A glutamine sits midway along the site we are looking at, offering hydrogen bonds in the middle of an otherwise greasy strip between helices. It belongs to our target, an OmpH family outer membrane protein from Bacteroidia.

Here is the target: MKNFALLFAFILLLMSCSQNKTAFIDVGIIMKEYEGLKALDKEIKDEQDKLRKEIESLIEPYQVKVDAYYINIGKMSAANKTATEQALQQEQKAIEAQQEKFIQQFEKLRLDGLEIINKEIAEFVEGYAKSKGLNMVFATAGTETVIYGDDKLDITQEVLTELNRLFEEER

And here is the starting design, a 74-residue minibinder: DELFDDFIIYLAKNYLRLALFFARPDSGRGGKSERRVREAARKALERVEKYGGEDAVEKAEKLIERLEEVLAAQ

Computed backbone of the complex, before any changes:
Amino acid sequence: MKNFALLFAFILLLMSCSQNKTAFIDVGIIMKEYEGLKALDKEIKDEQDKLRKEIESLIEPYQVKVDAYYINIGKMSAANKTATEQALQQEQKAIEAQQEKFIQQFEKLRLDGLEIINKEIAEFVEGYAKSKGLNMVFATAGTETVIYGDDKLDITQEVLTELNRLFEEER
Amino acid sequence: DELFDDFIIYLAKNYLRLALFFARPDSGRGGKSERRVREAARKALERVEKYGGEDAVEKAEKLIERLEEVLAAQ
């Protein structure tokens, strides 16, 4: 009787061994606190500031030319008014064309940077999941994708800490 | 993201700035100037709609509404 009870209890302990095969990551926390994303945001801001300066260097002289035209318009012949307006319209179109170029360059910078960051995060999470025996990791924004998750399944801080450590090493 | 939307709105406003520099109300070119300003507004909104997020589109639409009020008052 006593020996059978101990054997039965030992068998139940073996049968109750569970594996934690899933985890989740709060994407909002990663996007806010990952230093790699902060560095990308700084690069984007620096490029934005550079492009603003370049565009303003075109717009400011154009404004001066337009102001001068209106100061002198009362003294100008009809032919001179027409030629000046055509030149101002051509300069306006050139500035607009330069803006179109800058918006495309800026969009490319942002999208390429986000692609690199997303790839780095995905590759790290894959390696981490394999090392921990996880079969699935969910990217969540609170209860919108995962209504309930045990706090033990939340690996956000562990992943964030290691992502930031790796980013610092590669700097 | 927020930095990209801010830049898109800046560039969109520049289309209007350039049109407004040339389209002075006291120039006697009201109809021609009005068409140029409306074209600039259309270009601005198109870029914001193509590249911007929901907040940027809302800001651009409000700017267009105010512009239409000013043009209607003339």

All the structures and outcomes I describe are computational predictions rather than measurements, so experiments might tell a different story.

That glutamine is Gln99. The binder's first helix runs past it, from the target's Phe106 at one end to Tyr70 at the other, while its second helix faces target glutamates. Each step mutates the binder and is compared with the running best, initially the starting design.

We begin with p.Leu18Val, p.Phe21Asn and p.Arg47Trp, which together are expected to hurt. Leu18 and Phe21, on the first helix, both lie against the target's Ile59, and their smaller replacements let go of it. Asn21 picks up hydrogen bonds, and Trp47 trades a salt bridge to target Glu100 for packing and a hydrogen bond. The lost hydrophobic cover is a plausible cause.

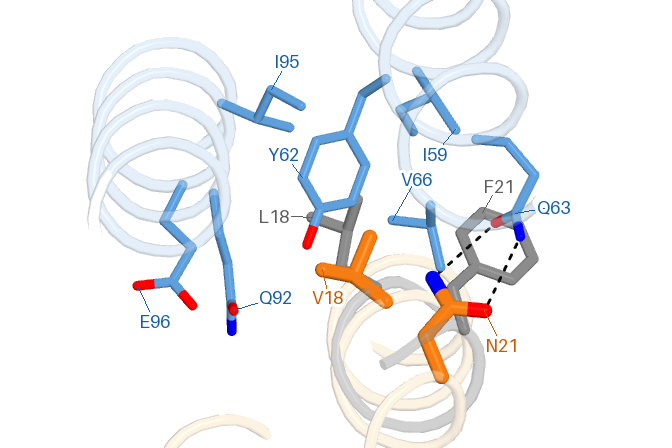
Here are p.Phe21Asn and p.Leu18Val near Ile59, Tyr62 and Gln63, with old side chains gray, new ones orange and target residues blue. These views use one predicted model apiece and draw its polar contacts as dashes; only those that persist from model to model count as bonds in the text.

With p.Leu3Phe, p.Arg24Gln and p.Tyr51Trp, the design is far less likely to bind, by the model. Leu3 only grazes the target, Arg24 leans on its Tyr70, and the second helix's Tyr51 covers its Ile103 and Glu107. The variant cannot be placed reliably, so contacts offer no explanation.

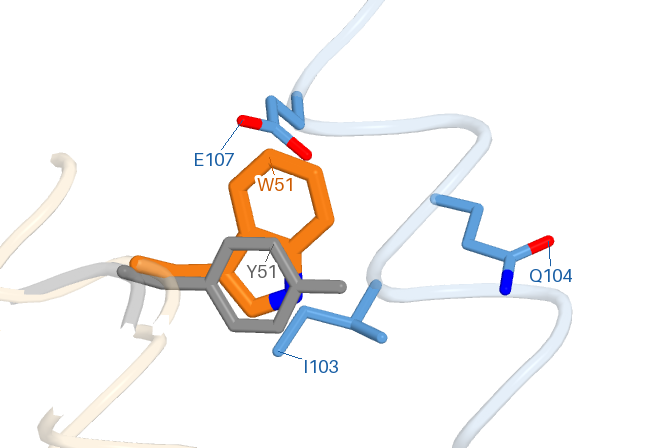
This is p.Tyr51Trp, laid onto the earlier pose, beside target Ile103 and Glu107.

Next come p.Phe21Tyr, p.Phe22Tyr and p.Arg24Glu, and they are expected to hurt badly. The binder shifts: position 21 keeps only the target's Gln63, position 22 leaves its Glu85 and Leu88, and Glu24 finds no stable partner. Perhaps the hydroxyls are awkward to bury, or the new negative charge is unwelcome near target Asp67.

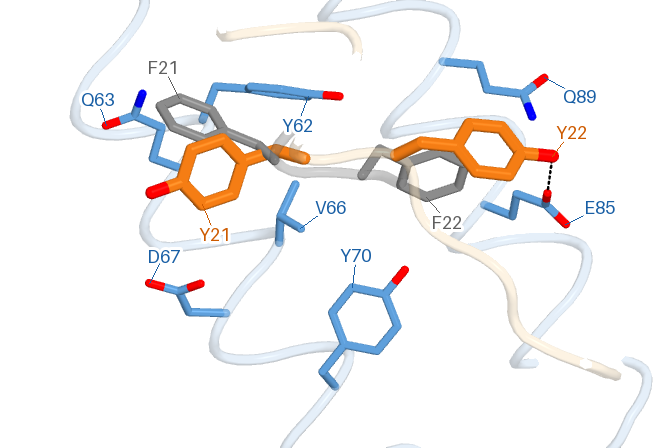
We see p.Phe22Tyr and p.Phe21Tyr with target Gln63, Tyr70 and Glu85.

Combining p.Leu18Gln, p.Phe22Leu and p.Arg24Lys makes binding much less likely, by the model. No dependable pose emerges. Leu18 normally nestles among the target's Ile59, Tyr62, Gln92 and Ile95, where I suspect a polar amide fits poorly.

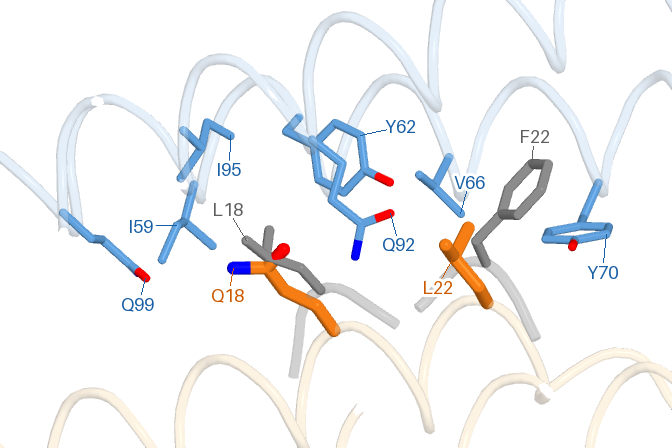
Target Ile59, Tyr62 and Tyr70 accompany p.Phe22Leu and p.Leu18Gln.

Now take p.Asp1Ser, p.Leu3Ser and p.Phe4Met, at the binder's amino terminus. These are expected to help. Ser1 removes a negative charge near the target's Asp41 and touches its Arg110. Ser3 makes a backbone hydrogen bond with target Gln48, and Met4 keeps the old ring's hold on Phe106 and Glu107. The binder's Phe7 also gains target Ile55 and Phe102. Less repulsion and a closer seat could both contribute, and this becomes the running best.

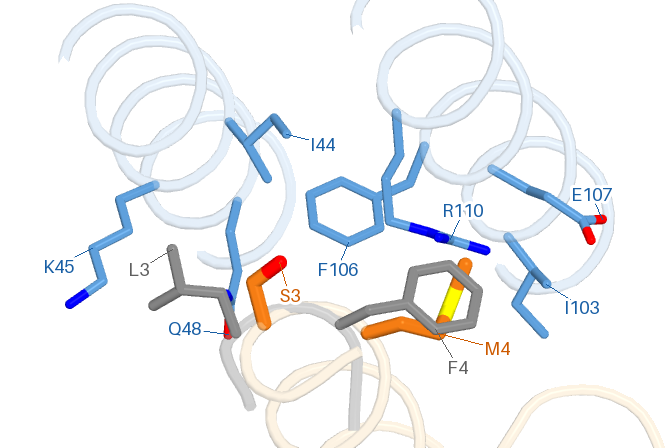
Here p.Phe4Met and p.Leu3Ser appear with target Gln48, Phe106 and Glu107.

The step with p.Ile8Val, p.Leu18Ala and p.Arg29Lys is expected to hurt a great deal. The model cannot settle on an arrangement. Ile8 rests on target Ile103 and Leu18 fills the patch by Ile59, so trimming them may leave gaps; Arg29, in the loop, hardly reaches the target.

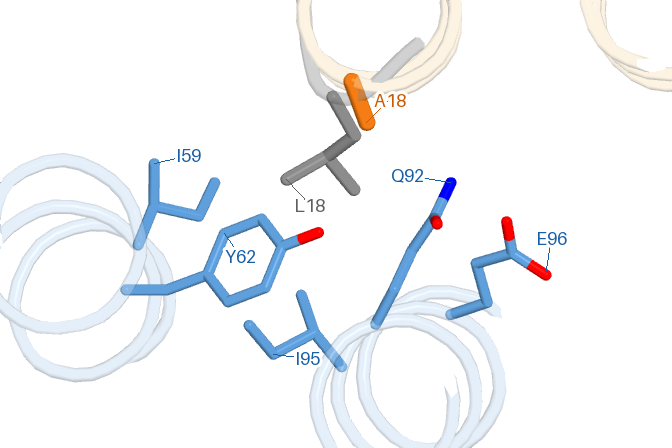
This view shows p.Leu18Ala among target Ile59, Tyr62 and Ile95.

After p.Met4Trp, p.Tyr10Arg and p.Arg17Tyr, the binder is far less likely to bind, by the model. It docks differently, with Trp4 now by the target's Tyr69 and Tyr70, at the opposite end of the site. Tyr10's hydrogen bond and Arg17's salt bridge to target Glu56 are both gone, and they may have helped hold the helix in register.

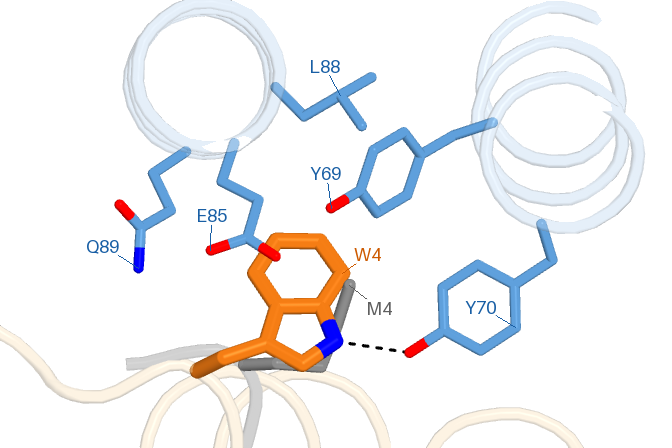
With the old binder laid onto the new pose, p.Met4Trp appears by target Tyr69 and Tyr70.

We expect heavy harm from p.Ser1Asp, p.Arg17Lys and p.Phe22Ala. Lys17 keeps the charge but loses the salt bridge to target Glu56, possibly for lack of reach. Ala22 is too short for target Leu88, and Asp1 scarcely meets Arg110. The binder's hydrogen bonds from Leu11 and Asn14 to Gln99 disappear as well.

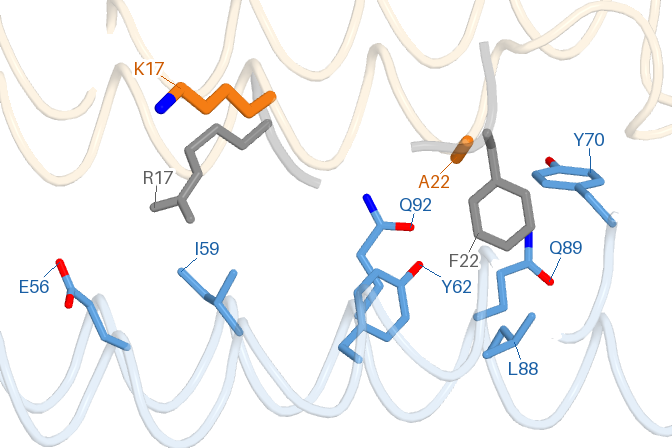
Shown are p.Phe22Ala and p.Arg17Lys with target Glu56, Tyr70 and Leu88.

Then we have p.Leu11Ala, p.Pro25Val and p.Arg47Trp, and this design is more likely to bind, by the model. Ala11 keeps leucine's contacts with target Gln99 and Ile103. Where proline had no lasting contact, Val25 lies against target Tyr69 and Tyr70, although Phe22 loses Tyr70. Trp47 covers target Glu100 and Ile103, and the binder's Lys43 takes over the salt bridge to Glu100. Added nonpolar contact may explain the gain, but tryptophan also featured in our first step, so it is no guarantee. This is now the running best.

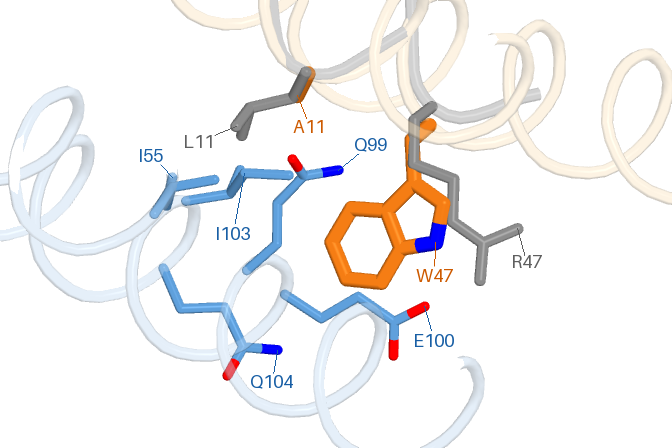
Target Gln99, Glu100 and Ile103 are drawn with p.Leu11Ala and p.Arg47Trp.

The mutations p.Met4Phe, p.Tyr10Phe and p.Val25Ala are expected to hurt considerably. Phe4 regains target Arg110, but Phe10, lacking a hydroxyl, loses the hydrogen bonds to target Glu56 and the Arg52 backbone. Ala25 no longer reaches target Tyr69. Either loss might matter.

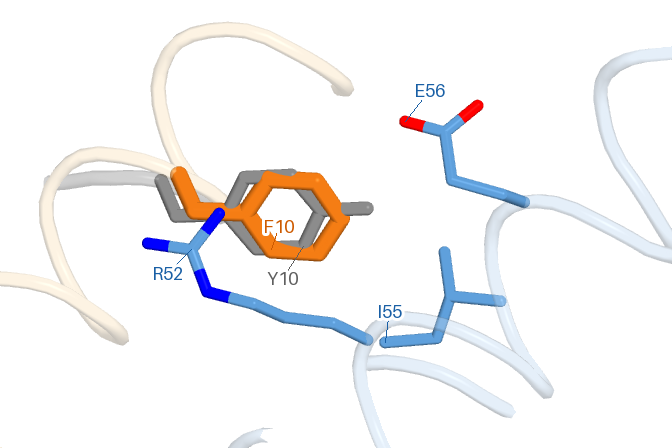
This is p.Tyr10Phe beside target Arg52, Ile55 and Glu56.

By the model, p.Leu18Ile, p.Phe21Leu and p.Phe22Tyr leave the design much less likely to bind. Ile18 keeps leucine's neighbours, Leu21 drops target Ile59, and Tyr22 moves from target Glu85 toward Gln89 and Gln92. Such modest changes don't fully explain the fall, though exact shape may count here.

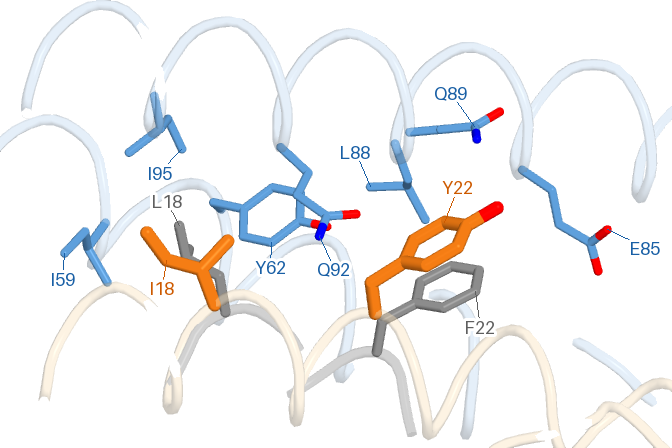
We see p.Leu18Ile and p.Phe22Tyr with target Ile59, Leu88 and Gln92.

Consider p.Asn14Tyr, p.Phe21Met and p.Phe22Tyr: they are expected to hurt severely. There is no trustworthy complex to inspect. Asn14 sits between the target's Ile59 and Gln99, hydrogen bonding to the latter, and a bulky ring could crowd that space while both phenylalanines are also lost.

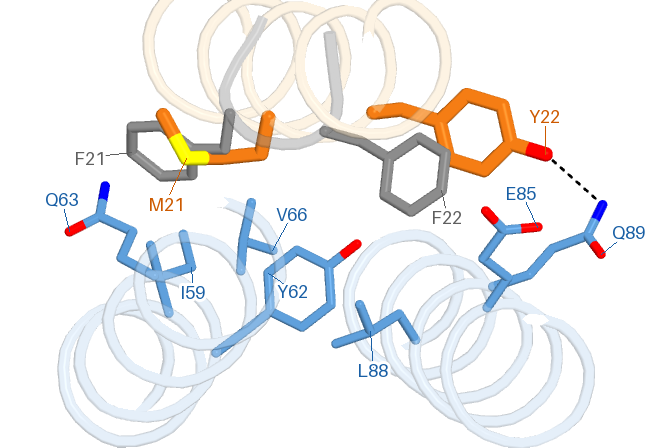
Here are p.Phe21Met and p.Phe22Tyr near target Tyr62, Val66 and Leu88.

For p.Tyr15Phe, p.Phe21Arg and p.Tyr51Asn, the model makes binding far less likely. Phe15 cannot hydrogen bond to target Glu100, and Asn51 only brushes Ile103. Arg21 wins a salt bridge with target Asp67 but abandons Ile59 and Tyr62. The new charge pair apparently cannot repay these losses.

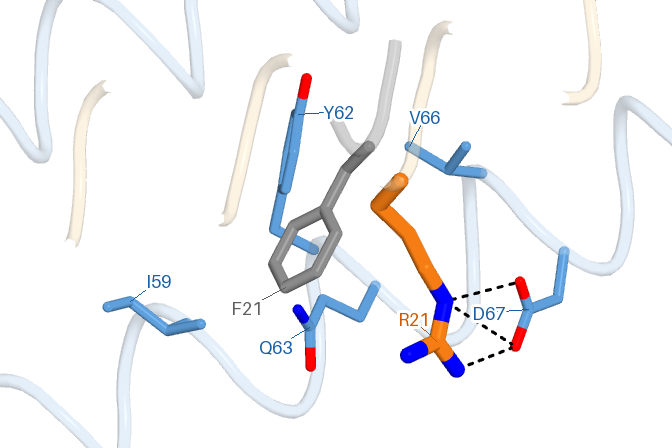
This view places p.Phe21Arg among target Ile59, Tyr62 and Asp67.

Introducing p.Tyr10Asp, p.Asn14Gly and p.Phe22Asn is expected to hurt greatly. The pose becomes uncertain, so we can only reason from chemistry. Asp10 would put an acid near target Glu56, Gly14 has no side chain for Gln99 and can loosen a helix, and Asn22 offers little to the target's Leu88.

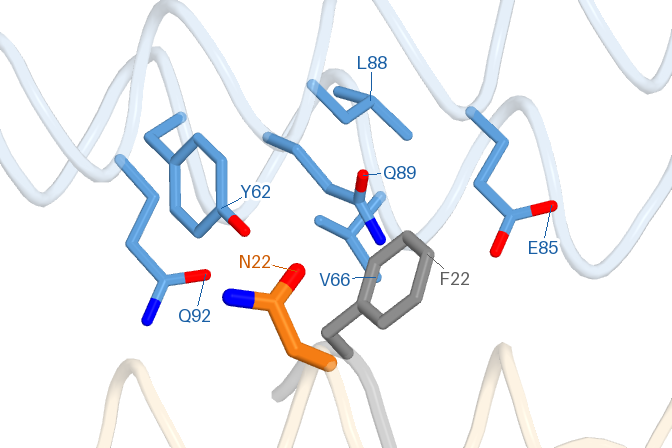
Laid onto the earlier pose, p.Phe22Asn is shown with target Glu85 and Leu88.

A design carrying p.Tyr10His, p.Arg29Lys and p.Tyr51Trp is much less likely to bind, by the model. No convincing placement appears. Histidine may be too short to reproduce Tyr10's hydrogen bonds, and tryptophan may be too broad over target Ile103; Arg29 merely skims target Ile73.

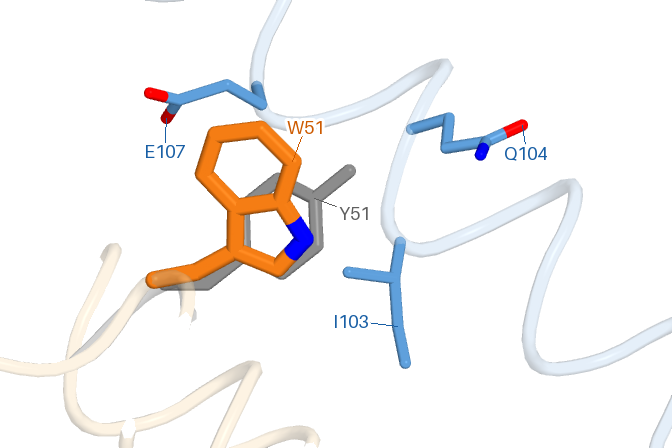
Here p.Tyr51Trp, laid onto the earlier pose, faces target Ile103, Gln104 and Glu107.

With p.Asp6Ser, p.Tyr10Glu and p.Lys32Ser, we expect the design to be hurt substantially. Its position is again unresolved. In the running best, Asp6 makes a backbone hydrogen bond with target Arg52, and Lys32 pairs with target Glu85. Serine cannot form that salt bridge, and Glu10 might repel target Glu56.

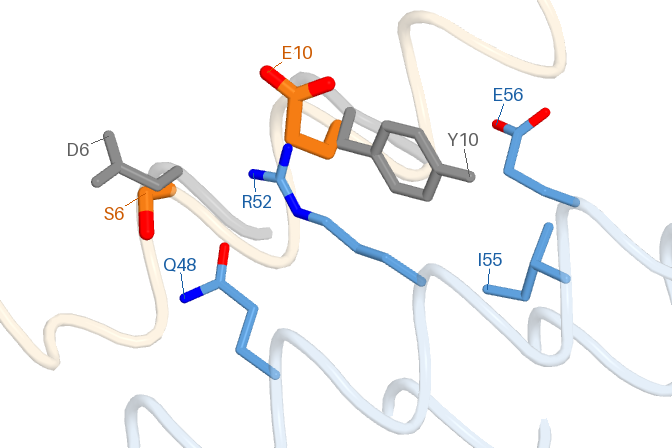
Both p.Tyr10Glu and p.Asp6Ser, laid onto the earlier pose, appear by target Arg52 and Glu56.

The best design overall therefore carries p.Asp1Ser, p.Leu3Ser, p.Phe4Met, p.Leu11Ala, p.Pro25Val and p.Arg47Trp. By the model, it is far more likely to bind than the start, and its interface is confidently predicted.

Its sequence is: SESMDDFIIYAAKNYLRLALFFARVDSGRGGKSERRVREAARKALEWVEKYGGEDAVEKAEKLIERLEEVLAAQ

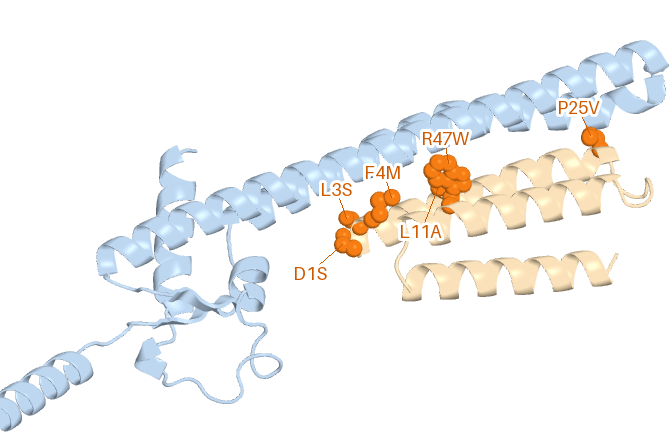
The whole complex shows the target in pale blue, the binder in pale orange and the changed side chains as orange spheres.

So what does this target want? Our mutations come in groups, so each preference is an inference. The predictions favor a hydrophobic stripe along the binder's first helix: Met4 and Phe7 by the target's Phe106, Ile8 on its Ile103, Leu18 and Phe21 over its Ile59 and Tyr62, Phe22 on its Leu88, and Val25 against its Tyr69 and Tyr70. Alanine suffices at position 11.

They also favor polar partners of the right length: binder Tyr10 and Arg17 for Glu56, Asn14 for Gln99, and Tyr15 for Glu100. On the second helix, they favor Trp47 and Tyr51 over target Ile103, with Lys32 and Lys43 meeting Glu85 and Glu100.

The things to avoid, on these predictions, are acids near the target's Asp41 or Glu56, smaller or polar residues at binder positions 18, 21 and 22, and the assumption that a similar side chain will do, especially in place of Tyr10.